# Antibody Fv designs against 5-carboxymethyl-2-hydroxymuconate isomerase

The target was 5-carboxymethyl-2-hydroxymuconate isomerase from Paracoccaceae.

Target sequence: MANVKFFIDAALMREKDAALDGLLAQTRALLCARLDIPEAACQFVAIGVRSLADQPAVNIEISLLPKPDRTAEKLRSLCEDARDIATRILSAHTAVRCAQLDAATYIAIK

Starting design, numbered sequentially along VH and along VL: VH: EVQLQQFGAELVKPGASVKISCKASGYTITDWFIDWVKQSHGKSLEWIGDILGNGSDIVYNQKFKGKATLTVDKSSSTAYMELRSLTSEDTAIYYCARLEYLRLIHWGQGTSVTVSS VL: DIVMTQSPSSLSVSAGEKVTMSCKSSQSITDSETGKNYLAWYQQKPGQPPKLLISGASTRQSGVPDRFTGSGSGTDFTLTISSVQAEDLAVYYCQNVKGKPFTFGAGTKLELK

Here is the predicted structure of the unmutated complex.
């Protein structure tokens, strides 16, 4: 399971609209390969937001369930690659935040 | 299974143009950048530029602006590079490669362009 | 443009020897916040396209033998082959991937004696 939300400055999102499908597809390919999960276990969305001018225009939030092989080093590397995808595609300063959820309290109804 | 197919040779005259192809298979071309790289005989590699596979978001190395034009035909999953006003300095092997997280992993076999009078 | 300078231009060694080659950038290609190095190493054998060996200065691509080690940061990077094999005869290129254009070094040619 992986949930990825791209919070993208609304003006940037309009400017780069044609590239958004590529952003979602490339980031999903990264996560599925790195975390060894099927595409059906992922959800990816891009969300237009109003942001402060002195903050990154793109903020990526990654939510996932912990597993023994999802070490801090692996997740850090994943986040760096996700940032690089978004920076390349959107030509904008990108921040990434990754959080591991508690499987005992996490509820998803699909 | 990601494959980039290039054809092997073009012999062209100075002043002409050539359009070389890079046919992609095994993935959705519209979602990924295709990078183009020049290798002159016995010389280093030069990054020409890249294009998002949907035909948008084109970036050129300034050295190749006016020389190279990058396009994509989405219906045939084929990327193209046109080189214009050819001179002997354009004689090289031209590679296409798919960009993956700032890495060029999948390469075409290259197209040899020879410019001779 | 970020200039990538490789040295030496060629190396001639015997099989089993350790080889070290240098790649220097004209400005830092290390992310000041995360420490990620935006450097790739490629191997190119005659008649073939380049093959990615190492990304991020030190991360081996899948299928690359353990004898290939990348290291360095900032402006100074090194590729080491701990025990050269016959199949390692190639030209080795470094590439800047921090800033466009994504420039390559001139290459280091590895030959067997």
């Amino acid at each position: 399971m992986a949930n990825v939300k791209f919070f993208i400055d609304a003006a940037l999102m309009r400017e780069k609209d044609a590239a958004l499908d590529g952003l979602l597809a490339q980031t999903r390919a990264l996560l599925c390969a790195r975390l060894d999960i099927p595409e059906a276990a992922c959800q990816f969305v891009a969300i237009g937001v109003r942001s402060l001018a002195d903050q990154p225009a793109v903020n990526i939030e990654i939510s996932l369930l912990p597993k023994p092989d999802r070490t801090a080093e692996k997740l850090r590397s994943l986040c760096e690659d996700a940032r690089d995808i978004a920076t390349r595609i959107l030509s904008a300063h990108t921040a990434v935040r990754c959080a591991q959820l508690d499987a005992a309290t996490y509820i998803a109804i699909k | 299974e990601v494959q980039l197919q290039q054809f092997g040779a073009e012999l062209v005259k100075p002043g002409a143009s050539v359009k070389i192809s890079c046919k992609a298979s095994g993935y959705t071309i519209t979602d990924w950048f295709i990078d183009w790289v020049k290798q002159s005989h016995g010389k280093s590699l030069e990054w020409i530029g890249d294009i998002l596979g949907n035909g948008s978001d084109i970036v050129y190395n300034q050295k190749f602006k006016g020389k190279a034009t990058l396009t994509v035909d989405k219906s045939s999953s084929t990327a193209y590079m046109e080189l214009r006003s050819l001179t002997s300095e354009d004689t090289a092997i031209y590679y296409c490669a798919r960009l993956e997280y700032l890495r060029l992993i999948h390469w075409g076999q290259g197209t040899s362009v020879t410019v001779s009078s | 443009d970020i200039v990538m300078t490789q040295s030496p231009s060629s190396l001639s060694v015997s099989a089993g020897e350790k080889v070290t080659m240098s790649c220097k950038s004209s400005q830092s290609i290390t992310d000041s916040e995360t420490g990620k190095n935006y450097l790739a190493w490629y191997q190119q054998k005659p008649g073939q396209p380049p093959k990615l060996l190492i990304s991020g200065a030190s991360t081996r691509q899948s299928g690359v033998p353990d004898r290939f080690t990348g290291s360095g940061s900032g402006t100074d990077f090194t590729l080491t082959i701990s025990s050269v094999q016959a199949e390692d005869l190639a030209v080795y290129y470094c590439q800047n991937v921090k800033g466009k254009p994504f420039t390559f070094g001139a290459g280091t040619k590895l030959e067997l004696k």

All structures and binding outcomes described here were predicted computationally, not measured.

## Around target Arg88

VH Leu99Phe, in CDR-H3, gave a poorer predicted binder than the starting design, which remained the working design. Both side chains packed against target Arg88, so the ring brought no new partner, while VL Lys36 lost its packing on target Glu80. A rigid aromatic may have fitted this spot less comfortably than leucine.

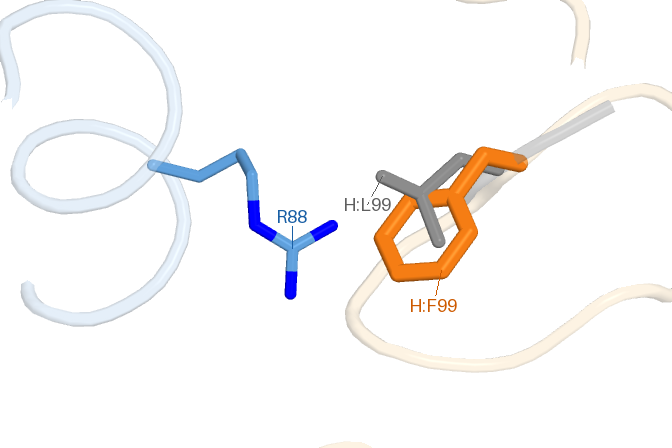
VH Leu99Phe beside target Arg88, with the old side chain in gray, the new one in orange and target residues in blue. The close-ups each come from a single predicted structure, whose polar contacts are dashed; the discussion ignores those that don't recur across predictions.

Combining VH Asp50Tyr with VL Asp31Trp and Thr34Trp caused a large predicted loss. The two aspartates had formed salt bridges with target Arg88 and Arg83, respectively, while Thr34 had only grazed the surface. The new complex could not be modelled reliably, so lost charge pairing and added bulk were only possible explanations.

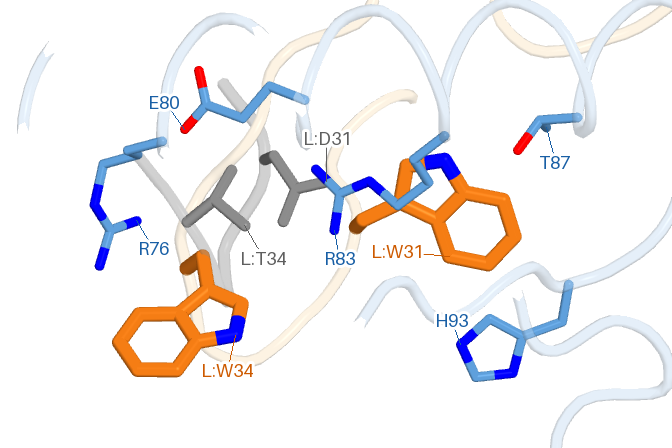
VL Thr34Trp and Asp31Trp near target Arg76, Glu80 and Arg83.

VH Asp50Gln with VH Leu99Glu was predicted to impair binding. Neutral Gln50 scarcely reached target Arg88, and Glu99 took over the salt bridge. Elsewhere, VH Tyr101 lost its hydrogen bond to the backbone of target Leu30. Supplying the charge from another loop was apparently not an even exchange.

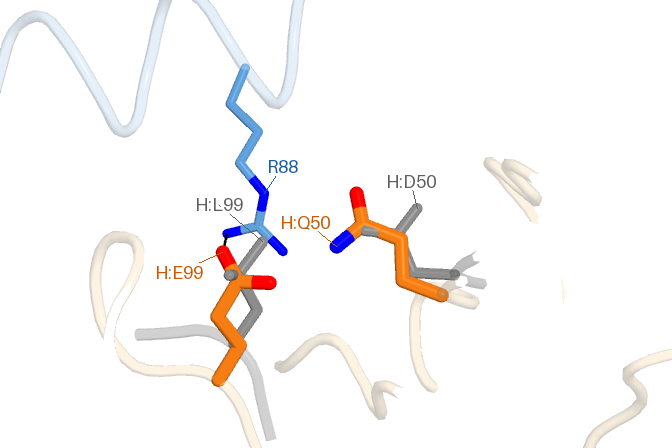
VH Leu99Glu and Asp50Gln around target Arg88.

Predicted affinity also fell with VH Asp50Glu alone. The salt bridge to target Arg88 survived, and VH Asp35 added another, but VH Phe33 stopped packing on that arginine and VH Asp31 on target Gly22. The longer acid probably rearranged its surroundings, suggesting that geometry mattered as well as charge.

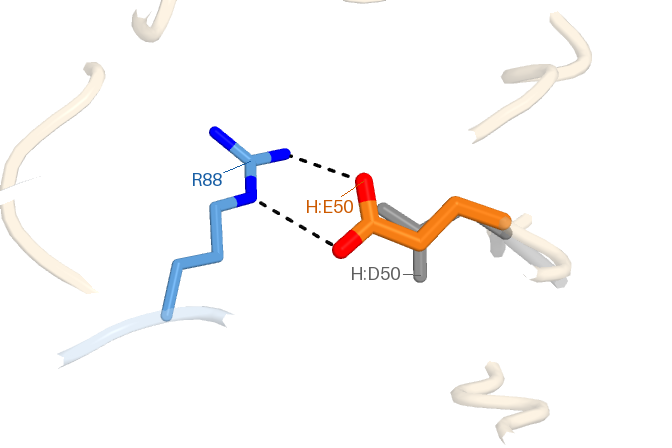
VH Asp50Glu beside target Arg88.

## CDR-H1, CDR-H2 and the helix from target Ala18

The CDR-H2 swap VH Asn54Trp produced a predicted loss. The asparagine had hydrogen-bonded to the backbone of target Ala18, whereas tryptophan merely packed against that residue. An exposed backbone group likely suited a small polar partner better than a large ring.

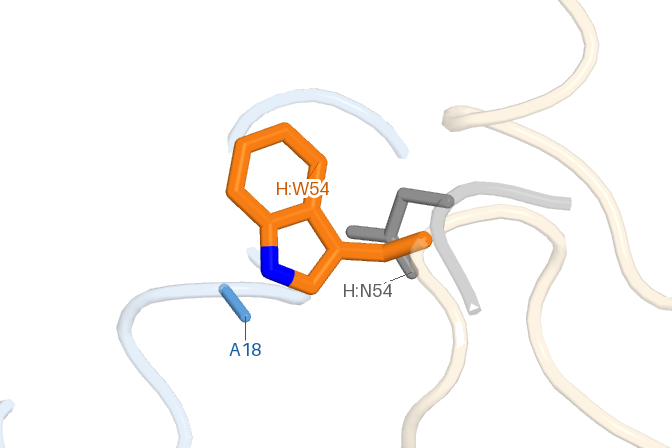
VH Asn54Trp next to target Ala18.

With VH Asp57Val, predicted affinity fell sharply. The aspartate had lain at the fringe, brushing target Lys16 and Ile89, and valine only brushed Arg88. The binder shifted, losing the packing of VH Asp31 on target Gly22 and of VL Lys100 on Arg88. The faint contacts at position 57 did not explain so large an effect.

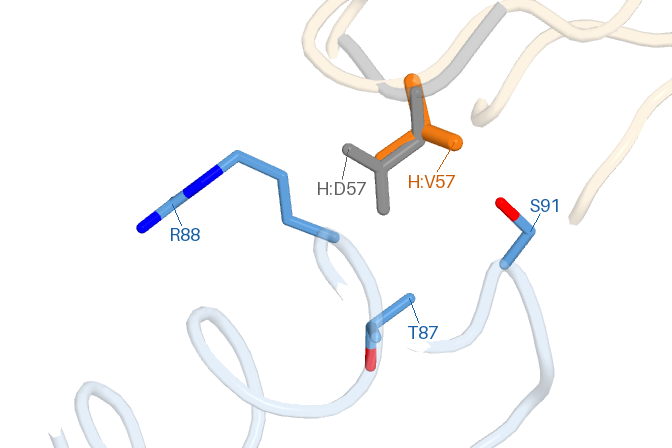
VH Asp57Val near target Thr87, Arg88 and Ser91, with the old binder laid onto the new pose.

Pairing VH Asp31Tyr with the same VH Asp57Val gave a better predicted binder, which became the working design. Tyr31 kept the packing on target Gly22 and Ala25 and the backbone hydrogen bond to Gln26, and extended to Asp21. VH Ser56 also settled against target Ala18. Since Val57 alone had fared badly, the comparison pointed to tyrosine as the helpful swap. Glycine and alanine leave a flat patch on a helix, which a ring could plausibly cover better than a short acid.

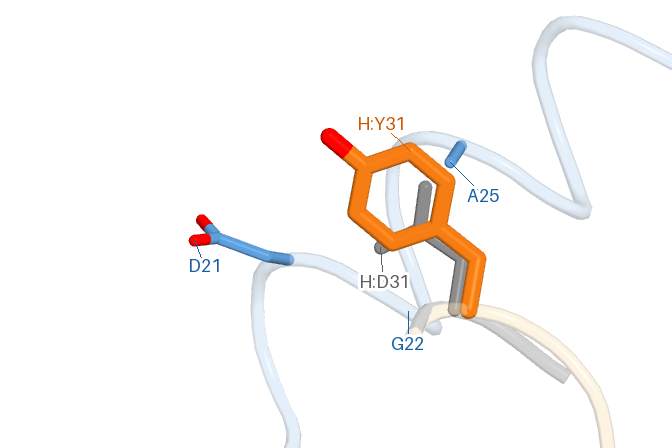
VH Asp31Tyr against target Asp21, Gly22 and Ala25.

## The helix from target Glu80 and its neighbors

Together, VL Lys36Asn, Tyr38Leu and Phe102Thr were predicted to impair binding severely. Lys36 had formed salt bridges with target Asp81 and Asp84, whereas asparagine offered only a hydrogen bond to Glu80. Leu38 lost the tyrosine's hydrogen bonds to target Arg83 and Asp84, and Thr102 lost the phenylalanine's packing on Arg88. Much of the VL hold on this charged helix disappeared at once, so no single swap could be blamed.

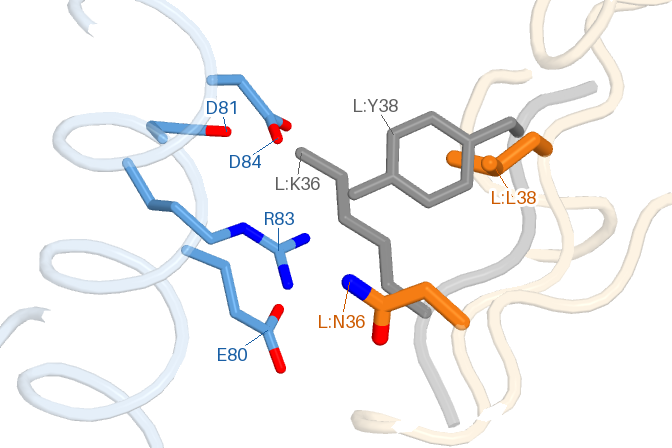
VL Lys36Asn and Tyr38Leu facing target Glu80, Asp81, Arg83 and Asp84.

VH Tyr101Trp, in CDR-H3, brought a predicted gain and was carried into the working design. Tyrosine had packed on target Leu30 and Ile85 and hydrogen-bonded to the Leu30 backbone. Tryptophan gave up that bond but extended the packing to Ala29 and Asp81. Filling more of this largely hydrophobic site between two helices seemed to outweigh the lost polar contact.

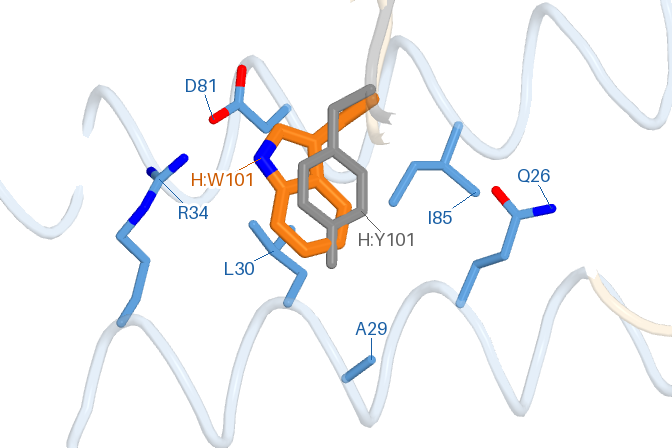
VH Tyr101Trp among target Ala29, Leu30, Asp81 and Ile85.

A design with VH Ser56Leu, VH Leu99Ile and VL Phe102Val was a much poorer predicted binder. Leu56 packed on target Ala18 as serine had, and position 99 stayed marginal, but Val102 largely lost its contact with target Arg88. VH Phe33 also left that arginine, and VH Trp101 lost Ala29 and Asp81. New packing elsewhere, including VH Val57 on target Ala18 and Ala19, apparently could not offset these weakened aromatic contacts.

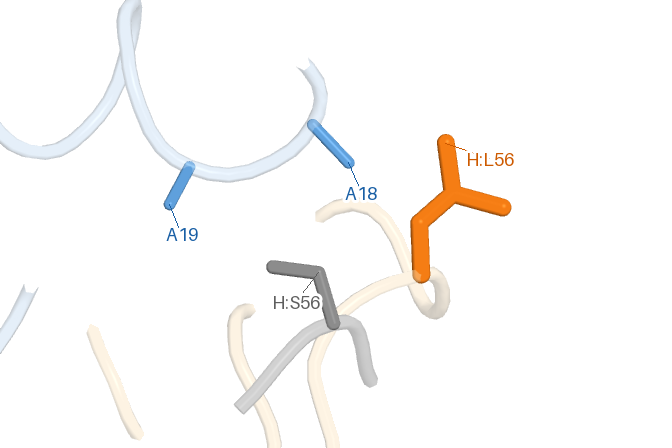
VH Ser56Leu beside target Ala18 and Ala19.

VH Tyr31His with VH Ser56Ala left predicted affinity essentially unchanged, and neither swap was kept. Histidine reproduced the tyrosine's contacts with target Asp21, Gly22, Ala25 and Gln26, while Ala56 touched Ala19 as well as Ala18. The flat patch seemed to accept either ring.

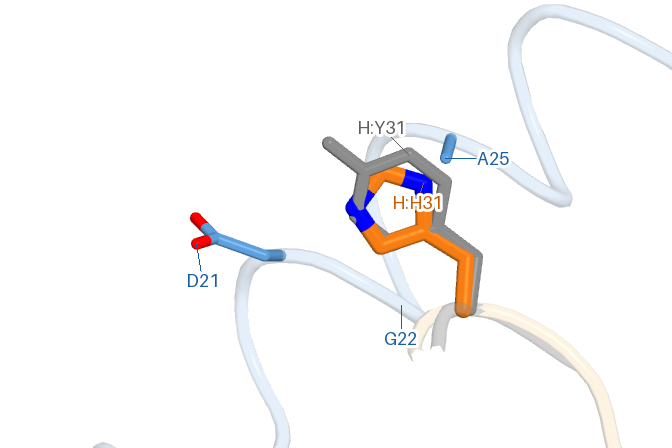
VH Tyr31His over target Asp21, Gly22 and Ala25.

## Supporting residues and the CDR-L3 backbone

Predicted affinity rose with VH Ile29Phe, VL Lys98Leu and VL Pro101Ile, and all three entered the working design. None of these positions held a stable contact with the target before or after. However, the backbones of VL Gly99 and Lys100 gained hydrogen bonds to target Arg88. The flanking swaps may have reshaped CDR-L3, although their contributions could not be separated from that of VH Phe29.

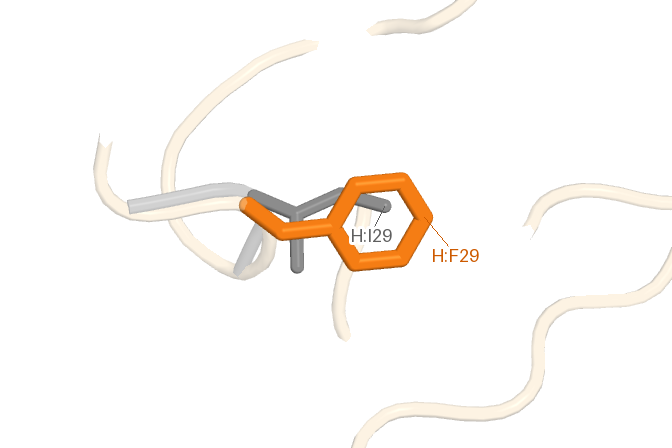
VH Ile29Phe, with no target residue close enough to be drawn.

VL Lys100Gly with VL Phe102Met made no appreciable difference to predicted binding and was not retained. Gly100 preserved the backbone hydrogen bond to target Arg88, an interaction that needs no side chain. Met102 lost the packing on that arginine, and VL Gly99 lost its bond, so neither contact appeared indispensable here.

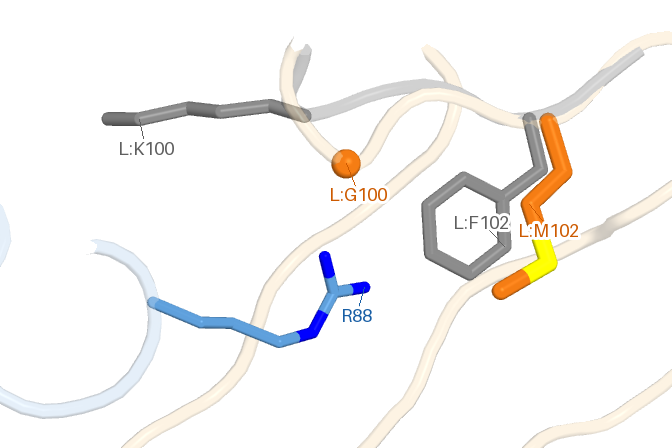
VL Lys100Gly and Phe102Met near target Arg88, with the old binder laid onto the new pose.

Predicted affinity likewise held steady with VH Asp50Tyr and VH Val59Ala, leaving the working design as it was. Tyr50 packed on target Arg88 in place of the salt bridge, Ala59 gave up a faint contact with it, and both CDR-L3 backbone bonds vanished. VH Asp35 formed a salt bridge to the arginine, which may have compensated. Tyr50 was thus tolerated in this setting, despite its part in an earlier large loss.

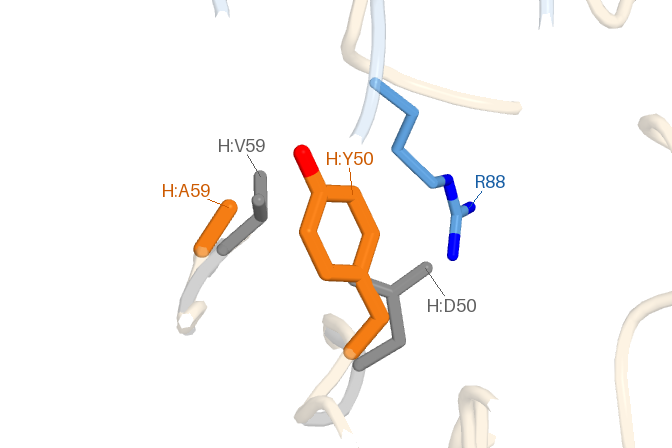
VH Asp50Tyr and Val59Ala around target Arg88.

## Polar and aromatic contacts across the two helices

The combination of VH Asn54Ala, VL Asp31Ser and VL Tyr38Asn yielded a poorer predicted binder. Ala54 could not hydrogen-bond to the backbone of target Ala18, Ser31 lost the salt bridge to Arg83, and Asn38 no longer engaged Arg83 or Asp84. VL Glu33 picked up a salt bridge to Arg83, but this apparently did not make up for the losses.

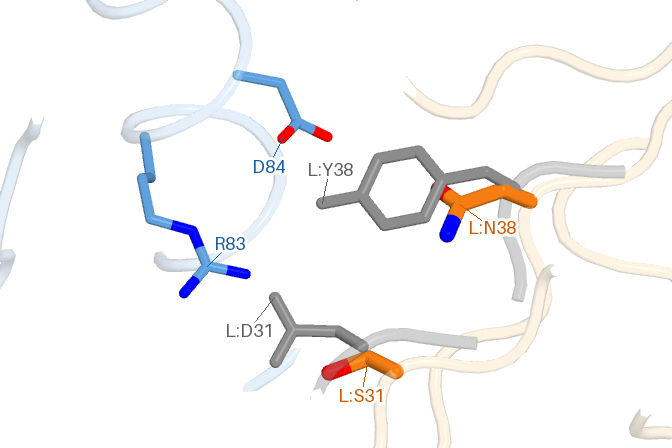
VL Tyr38Asn and Asp31Ser opposite target Arg83 and Asp84.

A large predicted loss followed VH Trp32Lys with VH Val57Tyr. Trp32 had packed on target Gln26 and Ala29, and Val57 had lightly touched Ala19, Arg88 and Ile89. No dependable binding arrangement emerged, so it was unclear whether removing one ring or adding the other was responsible.

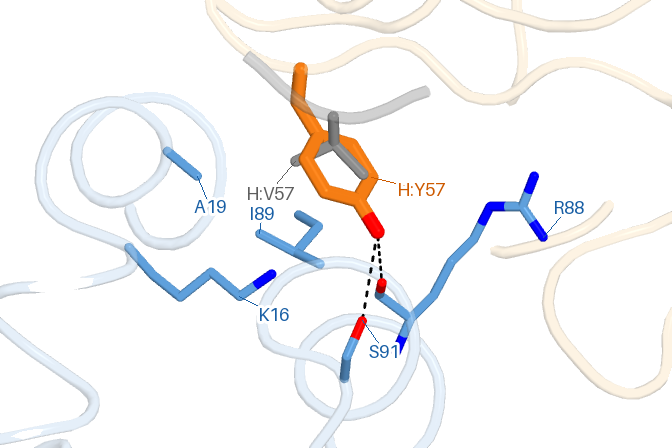
VH Val57Tyr near target Lys16, Ala19, Arg88 and Ile89.

VH Trp32Lys, VH Phe33Asn and VL Asp31Thr were predicted to impair binding greatly. Lys32 only skimmed target Gln26 and Ala29. Asn33 hydrogen-bonded to Gln26 but abandoned the phenylalanine's packing on Arg88 and Ile89, and Thr31 lost the salt bridge to Arg83. VH Tyr31 and Trp101 also shed contacts, suggesting that the aromatic residues had supported one another.

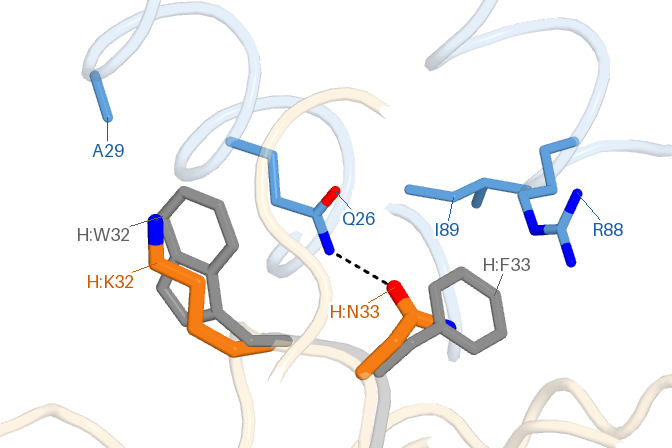
VH Trp32Lys and Phe33Asn near target Gln26, Ala29, Arg88 and Ile89.

## The interface as a whole

The best design carried VH Ile29Phe, Asp31Tyr, Asp57Val and Tyr101Trp, together with VL Lys98Leu and Pro101Ile. It was a far better predicted binder than the starting design, and its interface was modelled with confidence.

Final sequence: VH: EVQLQQFGAELVKPGASVKISCKASGYTFTYWFIDWVKQSHGKSLEWIGDILGNGSVIVYNQKFKGKATLTVDKSSSTAYMELRSLTSEDTAIYYCARLEWLRLIHWGQGTSVTVSS VL: DIVMTQSPSSLSVSAGEKVTMSCKSSQSITDSETGKNYLAWYQQKPGQPPKLLISGASTRQSGVPDRFTGSGSGTDFTLTISSVQAEDLAVYYCQNVLGKIFTFGAGTKLELK

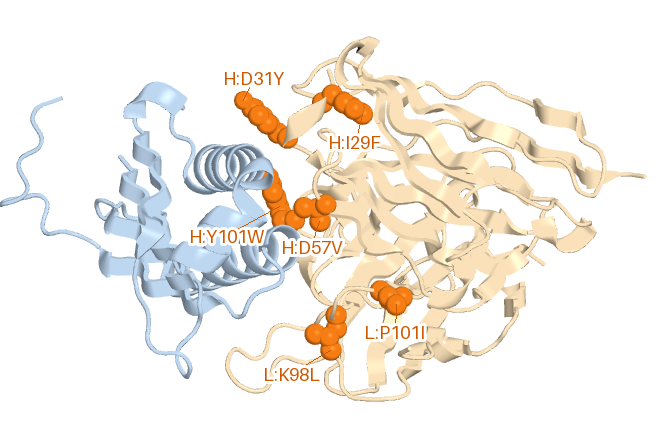
The whole final complex, with the target in pale blue, the binder in pale orange and side chains that differ from the start as orange spheres.

The predictions favored aromatic coverage of the target's small and hydrophobic residues: tyrosine or histidine at VH 31 over Gly22 and Ala25, and tryptophan at VH 101 between Leu30 and Ile85. They also supported keeping VH Trp32 on Gln26 and Ala29 and VH Phe33 on Arg88 and Ile89, though these were only replaced in combinations.

On the polar surfaces, the predictions favored VH Asn54 at the backbone of target Ala18 and, as a group, VL Asp31, Lys36 and Tyr38 against target Arg83, Asp81 and Asp84. Target Arg88 was well served by a nearby aspartate, VH Leu99 and a CDR-L3 backbone placed to hydrogen-bond with it, although some of these contacts could be traded.

The swaps to avoid, by these predictions, were phenylalanine at VH 99, glutamate at VH 50, tryptophan at VH 54, valine at VH 57 without the accompanying ring at VH 31, and combinations that stripped away the CDR-H1 aromatics or the charged and hydrogen-bonding side chains of CDR-L1.